Designing a nanobody against RimM

How does a binder grip a surface where acidic loops lie beside hydrophobic patches and exposed backbone? Covering a polar group displaces water, at a cost that new contacts must repay. That is the problem at this site on the bacterial ribosome maturation factor RimM. All structures and outcomes here are computed, not measured, and real binding may differ.

Target: MNVPDDLVELGRIGEPYGLKGWINVLPSSEEPDVLLKSKQWWVSRLPSSEGAVVRRAAQPKFEDLVFEPFRVLQSKPHSSRIVAHLEGIEQPELAAQFKGRRVYVSRARFPAPAEGEYYWVDLVGCRVTNLEGRVLGTVTQVVDHGAHPILSVKSDAEQEMLIPFVAAYVVNVDTQAKQIQADWQEDY

Starting nanobody: AVQLQASGGGFVQPGGSLRLSCAASGFTVVLYKIGWFRQAPGKEREFVSYISSLSGRTYYADSVKGRFTISRDNSKNTVYLQMNSLRAEDTATYYCAKRNGMLVSPDGDNYGYWGQGTQVTVSS

This is the structural model for those sequences.
């Protein structure tokens, strides 16, 4: 099975849950809806060979990982986590071998956004320019401050700007071109 | 159909307490960030508090921190706002709202569904 080139990391596998091979999943986002609605997860692991030096790094590089598809038979919220039953994982000893592995969903499988709505993962990496055409920087994260989201934009000088993601400041969003135009001045 | 029903408002003297309820139908509250907002006449709507999905981490506006407590009862699919040590400036219509998962929009607040408001009046 070909590994999609659009995988988004959405969680990490914890301890086995119960005696029938269910797993605990700690979501990487506070909004776990895509995980719970997805019927197919991709699970990463390190290659089995000892020649891989990825264990020396604090975090293995994405290109060094092996991705395996699993059909999700059932998933549900439980306490502060998700519990899931993946096809083929039927006993706790096998579930335990998955501890620490990361869970991904193909971006193409996300529900289509409504007009004028954007997945925050699509905003990360967008180049931000102002109305005069000056490059302000690149979105590194979307931060939720309660009333509205805020784009954290990092300039080439490594300075951080916080731009509210509201129509008063965000004029145009093109996630295909990875471009955002904002009514913003870096000396404000 | 997604619905949020805010209730529990009323009249209270300064220093008093009220508990607001936000009962949800059409979705499971534990999966979403649920926020409380308020709006006094002639003023813009302001953020009060929210509770995060699953983990239940809570956040408060500085104006209410230490006096208000947001909580969630998953068995009743309901979020609460316990308001203590109420002041005259807490007088407002209070609204609860559901955030739309991983989706954001530049068109106003990014809470896609809003309940009807409940009036809180704090006066001597």
């Amino acid at each position: 099975m070909n590994v999609p080139d659009d995988l988004v990391e959405l969680g990490r596998i914890g301890e086995p849950y119960g005696l029938k091979g269910w797993i605990n999943v700690l979501p990487s986002s506070e909004e776990p809806d895509v995980l719970l609605k997805s019927k197919q997860w991709w699970v990463s692991r390190l290659p089995s060979s000892e020649g891989a030096v990825v264990r020396r790094a604090a975090q293995p590089k994405f290109e060094d990982l092996v991705f395996e598809p699993f059909r999700v038979l059932q998933s549900k919220p439980h306490s502060s986590r998700i519990v899931a039953h993946l096809e083929g994982i039927e006993q706790p000893e096998l579930a335990a071998q998955f501890k620490g592995r990361r869970v991904y969903v193909s971006r193409a499988r996300f529900p289509a956004p409504a007009e004028g709505e954007y997945y925050w993962v699509d905003l990360v990496g967008c180049r931000v320019t102002n109305l005069e055409g000056r490059v302000l920087g690149t979105v590194t994260q979307v931060v939720d401050h309660g009333a509205h989201p805020i784009l954290s934009v990092k300039s080439d000088a490594e300075q951080e700007m916080l731009i509210p993601f509201v129509a008063a400041y965000v004029v145009n969003v093109d996630t295909q071109a990875k471009q955002i135009q904002a009514d913003w001045q870096e000396d404000y | 159909a997604v619905q949020l029903q805010a209730s529990g408002g009323g009249f209270v003297q300064p220093g008093g307490s009220l508990r607001l309820s936000c009962a949800a139908s059409g979705f499971t509250v534990v999966l979403y960030k649920i926020g409380w907002f308020r709006q006094a006449p002639g003023k813009e709507r302001e953020f009060v508090s929210y509770i995060s999905s699953l983990s239940g981490r809570t956040y408060y506006a500085d104006s209410v921190k230490g006096r208000f407590t947001i909580s969630r009862d998953n068995s009743k699919n309901t979020v609460y706002l316990q308001m203590n040590s109420l002041r005259a400036e807490d007088t407002a219509t209070y609204y609860c709202a559901k955030r739309n998962g991983m989706l954001v929009s530049p068109d106003g607040d990014n809470y896609g569904y809003w309940g009807q408001g409940t009036q809180v009046t704090v006066s001597s």

Numbering runs sequentially along each chain, not by an antibody scheme. Mutations are always in the binder, and each design is made from and compared with the best so far, the incumbent.

Would L54N+R99Y+N110W+Y111H hurt how the nanobody sticks to RimM?

Result: No, little effect is predicted, and the incumbent stays. In CDR2, L54 lies against target P27, P32, P77 and S80, of which N54 keeps only S80. In CDR3, Y99 replaces a salt bridge to target D144 with a hydrogen bond, while W110 and H111 only graze RimM. The pose shifts, and new CDR1 contacts with target S80 and R81 may offset the losses.

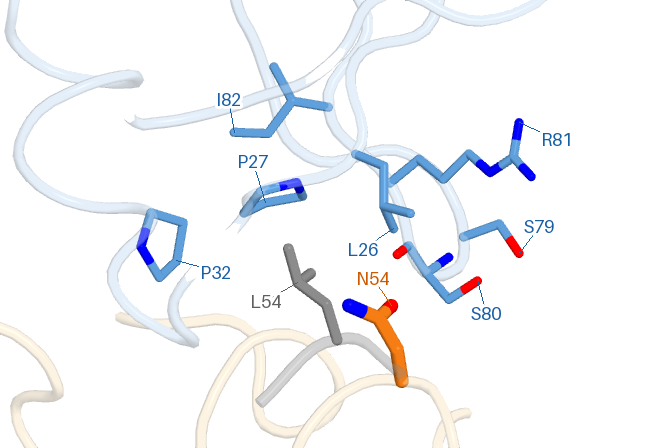
L54N is shown near target P27, P32 and S80, with the old side chain gray, the new one orange and target residues blue. Here and below, any dashes link polar atoms that lie close in one sampled model; the discussion ignores those that don't recur across predictions.

Is S105W+P106L+N110F+Y111N bad news for binding?

Result: Yes, predicted binding suffers. In the incumbent's CDR3, S105 hydrogen-bonds to the backbone of target G116, and P106 rests against target Y118, F165 and V166. Added bulk or the loss of proline's rigidity may disturb this loop, but no reliable pose emerges to show it.

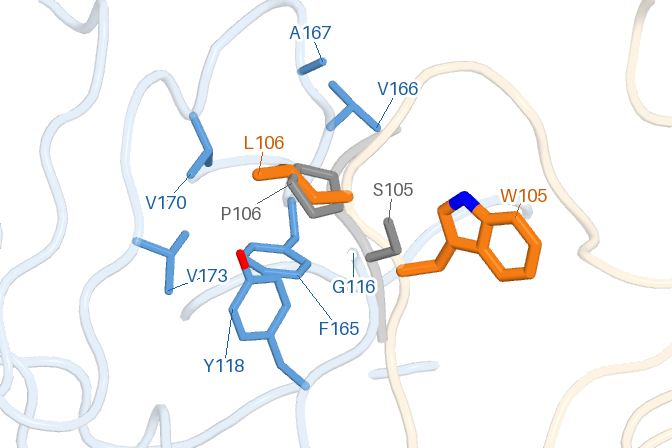
P106L+S105W is shown with target G116, Y118, F165 and V166.

Will RimM be bound less tightly after M102F?

Result: Yes, a looser hold is predicted, with no dependable pose. M102 in CDR3 nestles among target L10, V34, F110, Y119 and W120. Since this mutation stands alone, it suggests that the pocket suits a flexible chain better than a rigid ring.

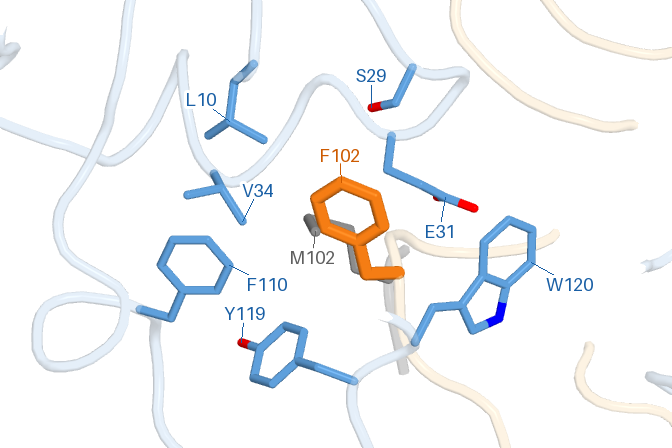
M102F is shown among target L10, V34, F110, Y119 and W120.

Which word fits binding after K33R+L54R+L103I+G108R: stronger or weaker?

Result: Stronger, by a large predicted margin, and this becomes the incumbent. R33 in CDR1 keeps lysine's salt bridges to target E30 and D144 and adds a hydrogen bond to the latter's backbone. R54 meets target L26 and bonds to the backbone of target P27. Where glycine has no steady partner, R108 pairs with target E117 and bonds to the backbone of target E115. I103 touches less of RimM than leucine does. Arginine's reach and charge plausibly suit these acidic loops, though no mutation can take sole credit.

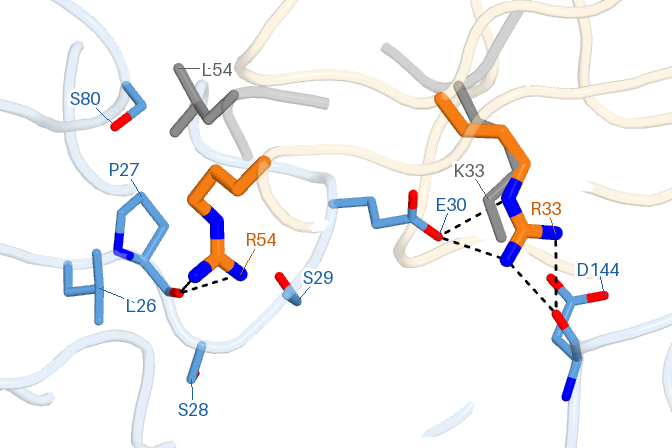
L54R+K33R is shown with target L26, P27, E30 and D144.

Would V30A+I103L+V104I+P106I hurt the nanobody's hold?

Result: Yes, it is predicted to hurt badly. A30 still touches target S80, L103 regains target P113 and Y118, I104 adds target L123, and I106 reaches target V170 while leaving Y118. Elsewhere, binder K98 loses its salt bridge to target D33, and binder S53 a hydrogen bond to target E30. The contacts at the mutated positions do not explain so large a drop.

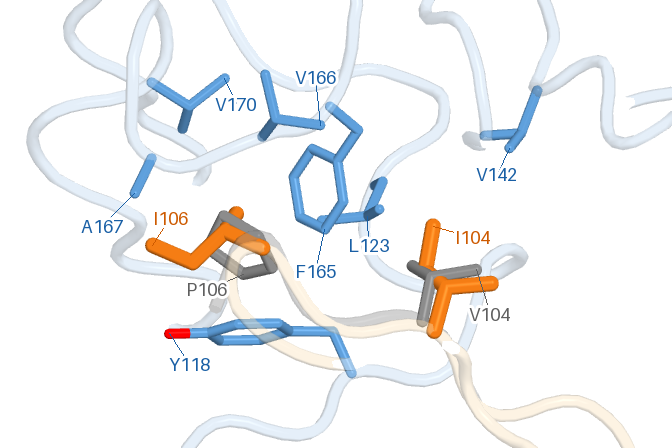
V104I+P106I is shown with target Y118, L123, F165 and V170.

Does R33E+S53G+R54G+D107T spell trouble for binding?

Result: Yes, predicted binding falls sharply. E33 forfeits the salt bridges to target E30 and D144, whose charge it now shares. The glycines give up hydrogen bonds to target E30 and P27, while position 107 stays marginal. Charge mismatch and a stripped CDR2 may both contribute.

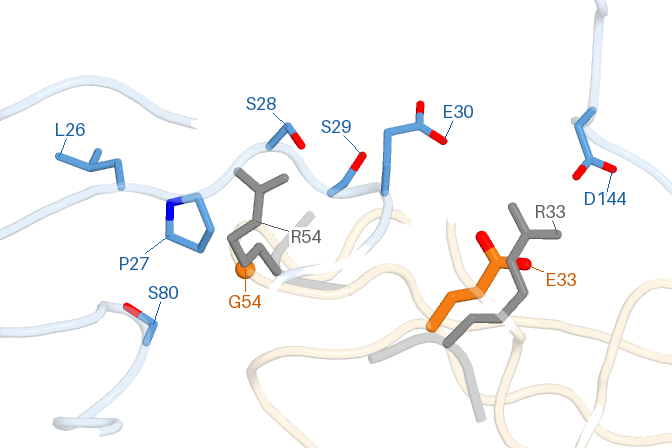
R54G+R33E is shown with target P27, E30 and D144.

Will the target be held less tightly after L31E+R54Q+R99Y+I103V?

Result: Yes, far less tightly in the prediction, and the pose is uncertain. The incumbent's L31 sits among target P32, P77, S80 and R81, and its R99 pairs with target D144. A carboxylate beside those prolines may be costly. R99Y also appears in the earlier neutral design, so it is hard to blame alone.

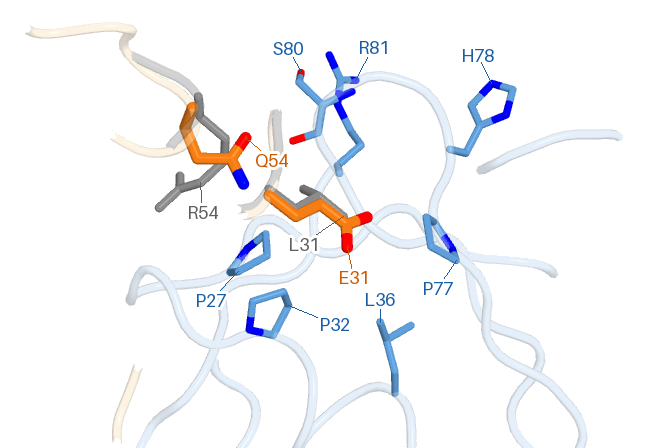
L31E+R54Q is laid onto the incumbent's pose near target P27, P32, P77 and R81.

Is binding stronger or weaker with V30L+R99H+V104E+D107F?

Result: Much weaker, as modelled. H99 loses the salt bridge to target D144. E104 keeps its backbone bond to target Y118 but puts a negative charge against target P149 and F165, close to that same aspartate. These changes probably outweigh the new contacts of L30 with target S79 and F107 with target G116.

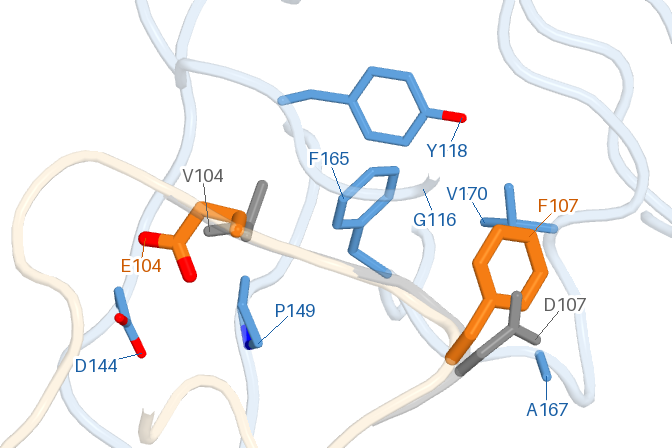
V104E+D107F is shown with target G116, Y118, D144 and F165.

Would L31D+R33E+R57H+R108N harm binding?

Result: Yes, severe harm is predicted, and the nanobody cannot be placed reliably. The arginines that pair with target E30, D144 and E117 are replaced, and CDR1 gains acids. Repulsion from the acidic surface is a reasonable inference.

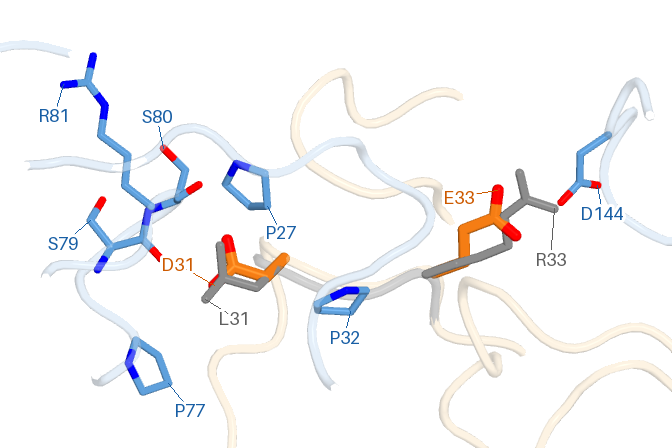
L31D+R33E is shown with target P32, P77, R81 and D144.

Is T28V+Y32K+R54Q+I103M bad news for the interface?

Result: Yes, binding is expected to suffer. K32 touches target E30 but lacks tyrosine's hydrogen bond to target D33, and Q54 finds no lasting partner. V28 stays peripheral. The pose shifts, drawing binder L31 off target P77, S80 and R81. M103 adds target P113 and Y118, apparently without making up the difference.

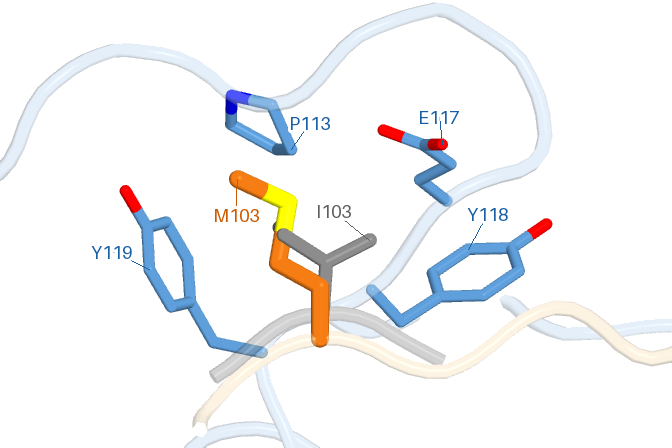
I103M is shown with target P113, E117, Y118 and Y119.

Will RimM be gripped less tightly after R33E+R54N+D107N+N110T?

Result: Yes, the computed grip is far looser. N54 bonds to the backbone of target S80, T110 meets target E117, and N107 remains marginal, but E33 loses the salt bridges to target E30 and D144. Each design with R33E fares much worse, which implicates charge reversal without isolating it.

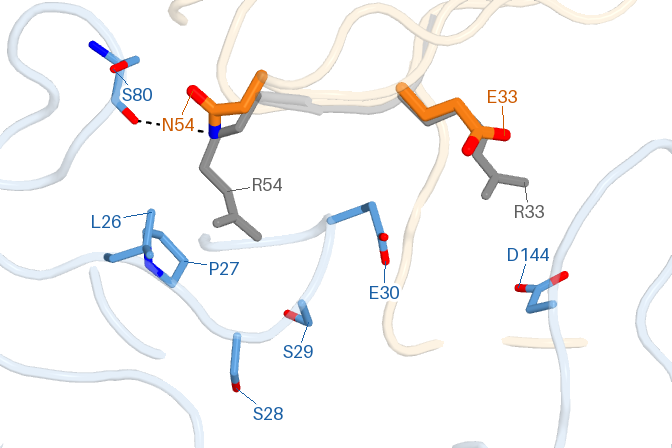
R54N+R33E is shown with target E30, S80 and D144.

Stronger or weaker: which describes binding after R108Y?

Result: Weaker, by prediction. Y108 still touches and hydrogen-bonds to target E117, but the salt bridge and the bond to the backbone of target E115 disappear. A neutral donor seems a poor substitute for arginine beside this acidic loop.

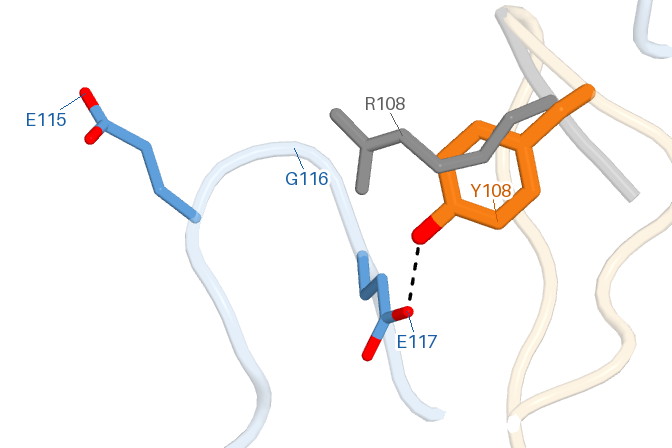
R108Y is shown with target E115, G116 and E117.

Would R99K hurt how the binder sticks?

Result: No, it is predicted to help, and this becomes the incumbent. K99 keeps the salt bridge to target D144, while binder R54 and S105 lose some packing against target S80 and E117, respectively. Lysine's smaller charged tip may fit better, but the contacts do not explain the gain.

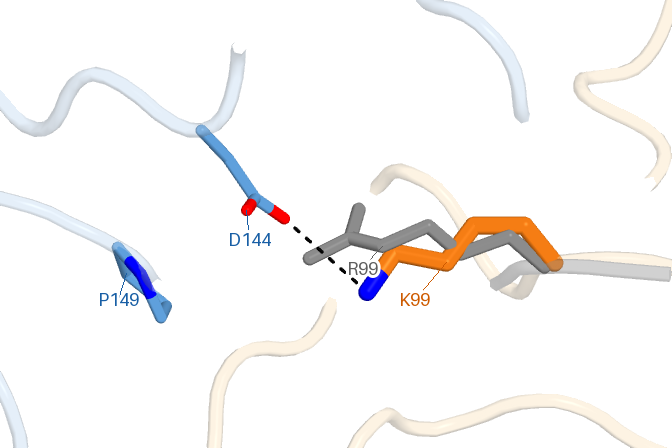
R99K is shown with target D144 and P149.

Is L31T+S53R+Y59W+N110Y bad for binding?

Result: Yes, modelled binding drops steeply, leaving no trustworthy pose. In the incumbent, S53, Y59 and N110 hydrogen-bond to target E30, A147 and E117, respectively. Larger replacements may crowd these sites, while T31 offers the target's prolines less hydrophobic surface. Added positive charge is evidently no guarantee.

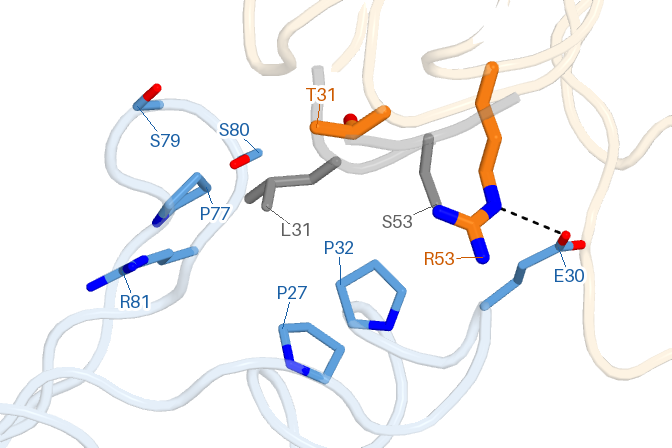
L31T+S53R is shown with target E30, P32, P77 and S80.

Will the target be bound less tightly after L31R+R33L+R57V+P106K?

Result: Yes, far weaker binding is expected, with no settled pose. L33 cannot form a salt bridge to target E30, and valine's side chain cannot replace R57's hydrogen bond to target H145. R31 and K106 bring charge to positions that face target P32 and P77, and F165 and V166. Any of these could contribute.

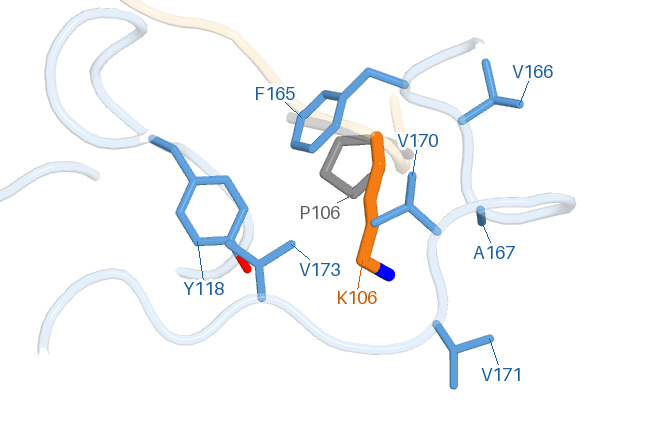
P106K is shown with target Y118, F165, V166 and A167.

The best design overall carries K33R+L54R+R99K+L103I+G108R and is predicted to bind far better than the start, through a confidently modelled interface.

Final nanobody: AVQLQASGGGFVQPGGSLRLSCAASGFTVVLYRIGWFRQAPGKEREFVSYISSRSGRTYYADSVKGRFTISRDNSKNTVYLQMNSLRAEDTATYYCAKKNGMIVSPDRDNYGYWGQGTQVTVSS

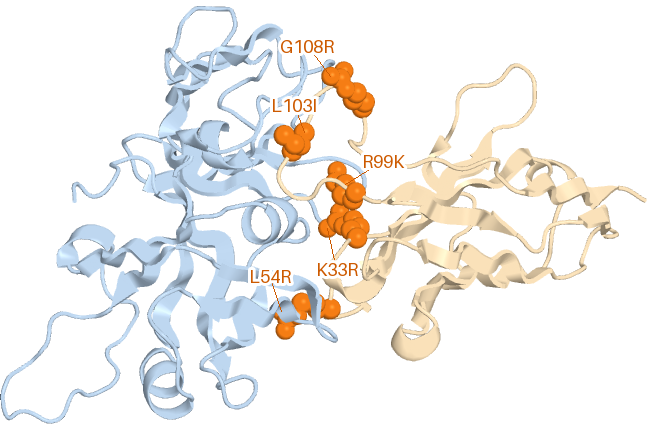
The final complex shows the target in pale blue and the binder in pale orange, with side chains that differ from the start as orange spheres.

The predictions favor positive side chains placed at RimM's acids: binder R33 at target E30, K98 at D33, K99 at D144 and R108 at E117. Single mutations support lysine over arginine at 99 and arginine over tyrosine at 108. The case for R33, and for R54 as a long donor to the target's backbone, rests on combined mutations.

They also favor a closely fitted CDR3, with flexible M102 in the hydrophobic pocket and compact V104 and P106 beside target F165, each also bonded backbone to backbone with RimM. In CDR1, the favored design keeps nonpolar L31 against the target's prolines and Y32 bonded to target D33. The predictions argue against phenylalanine at binder position 102 and, less directly, against acids at 31, 33 or 104 and extra bulk from 104 to 106.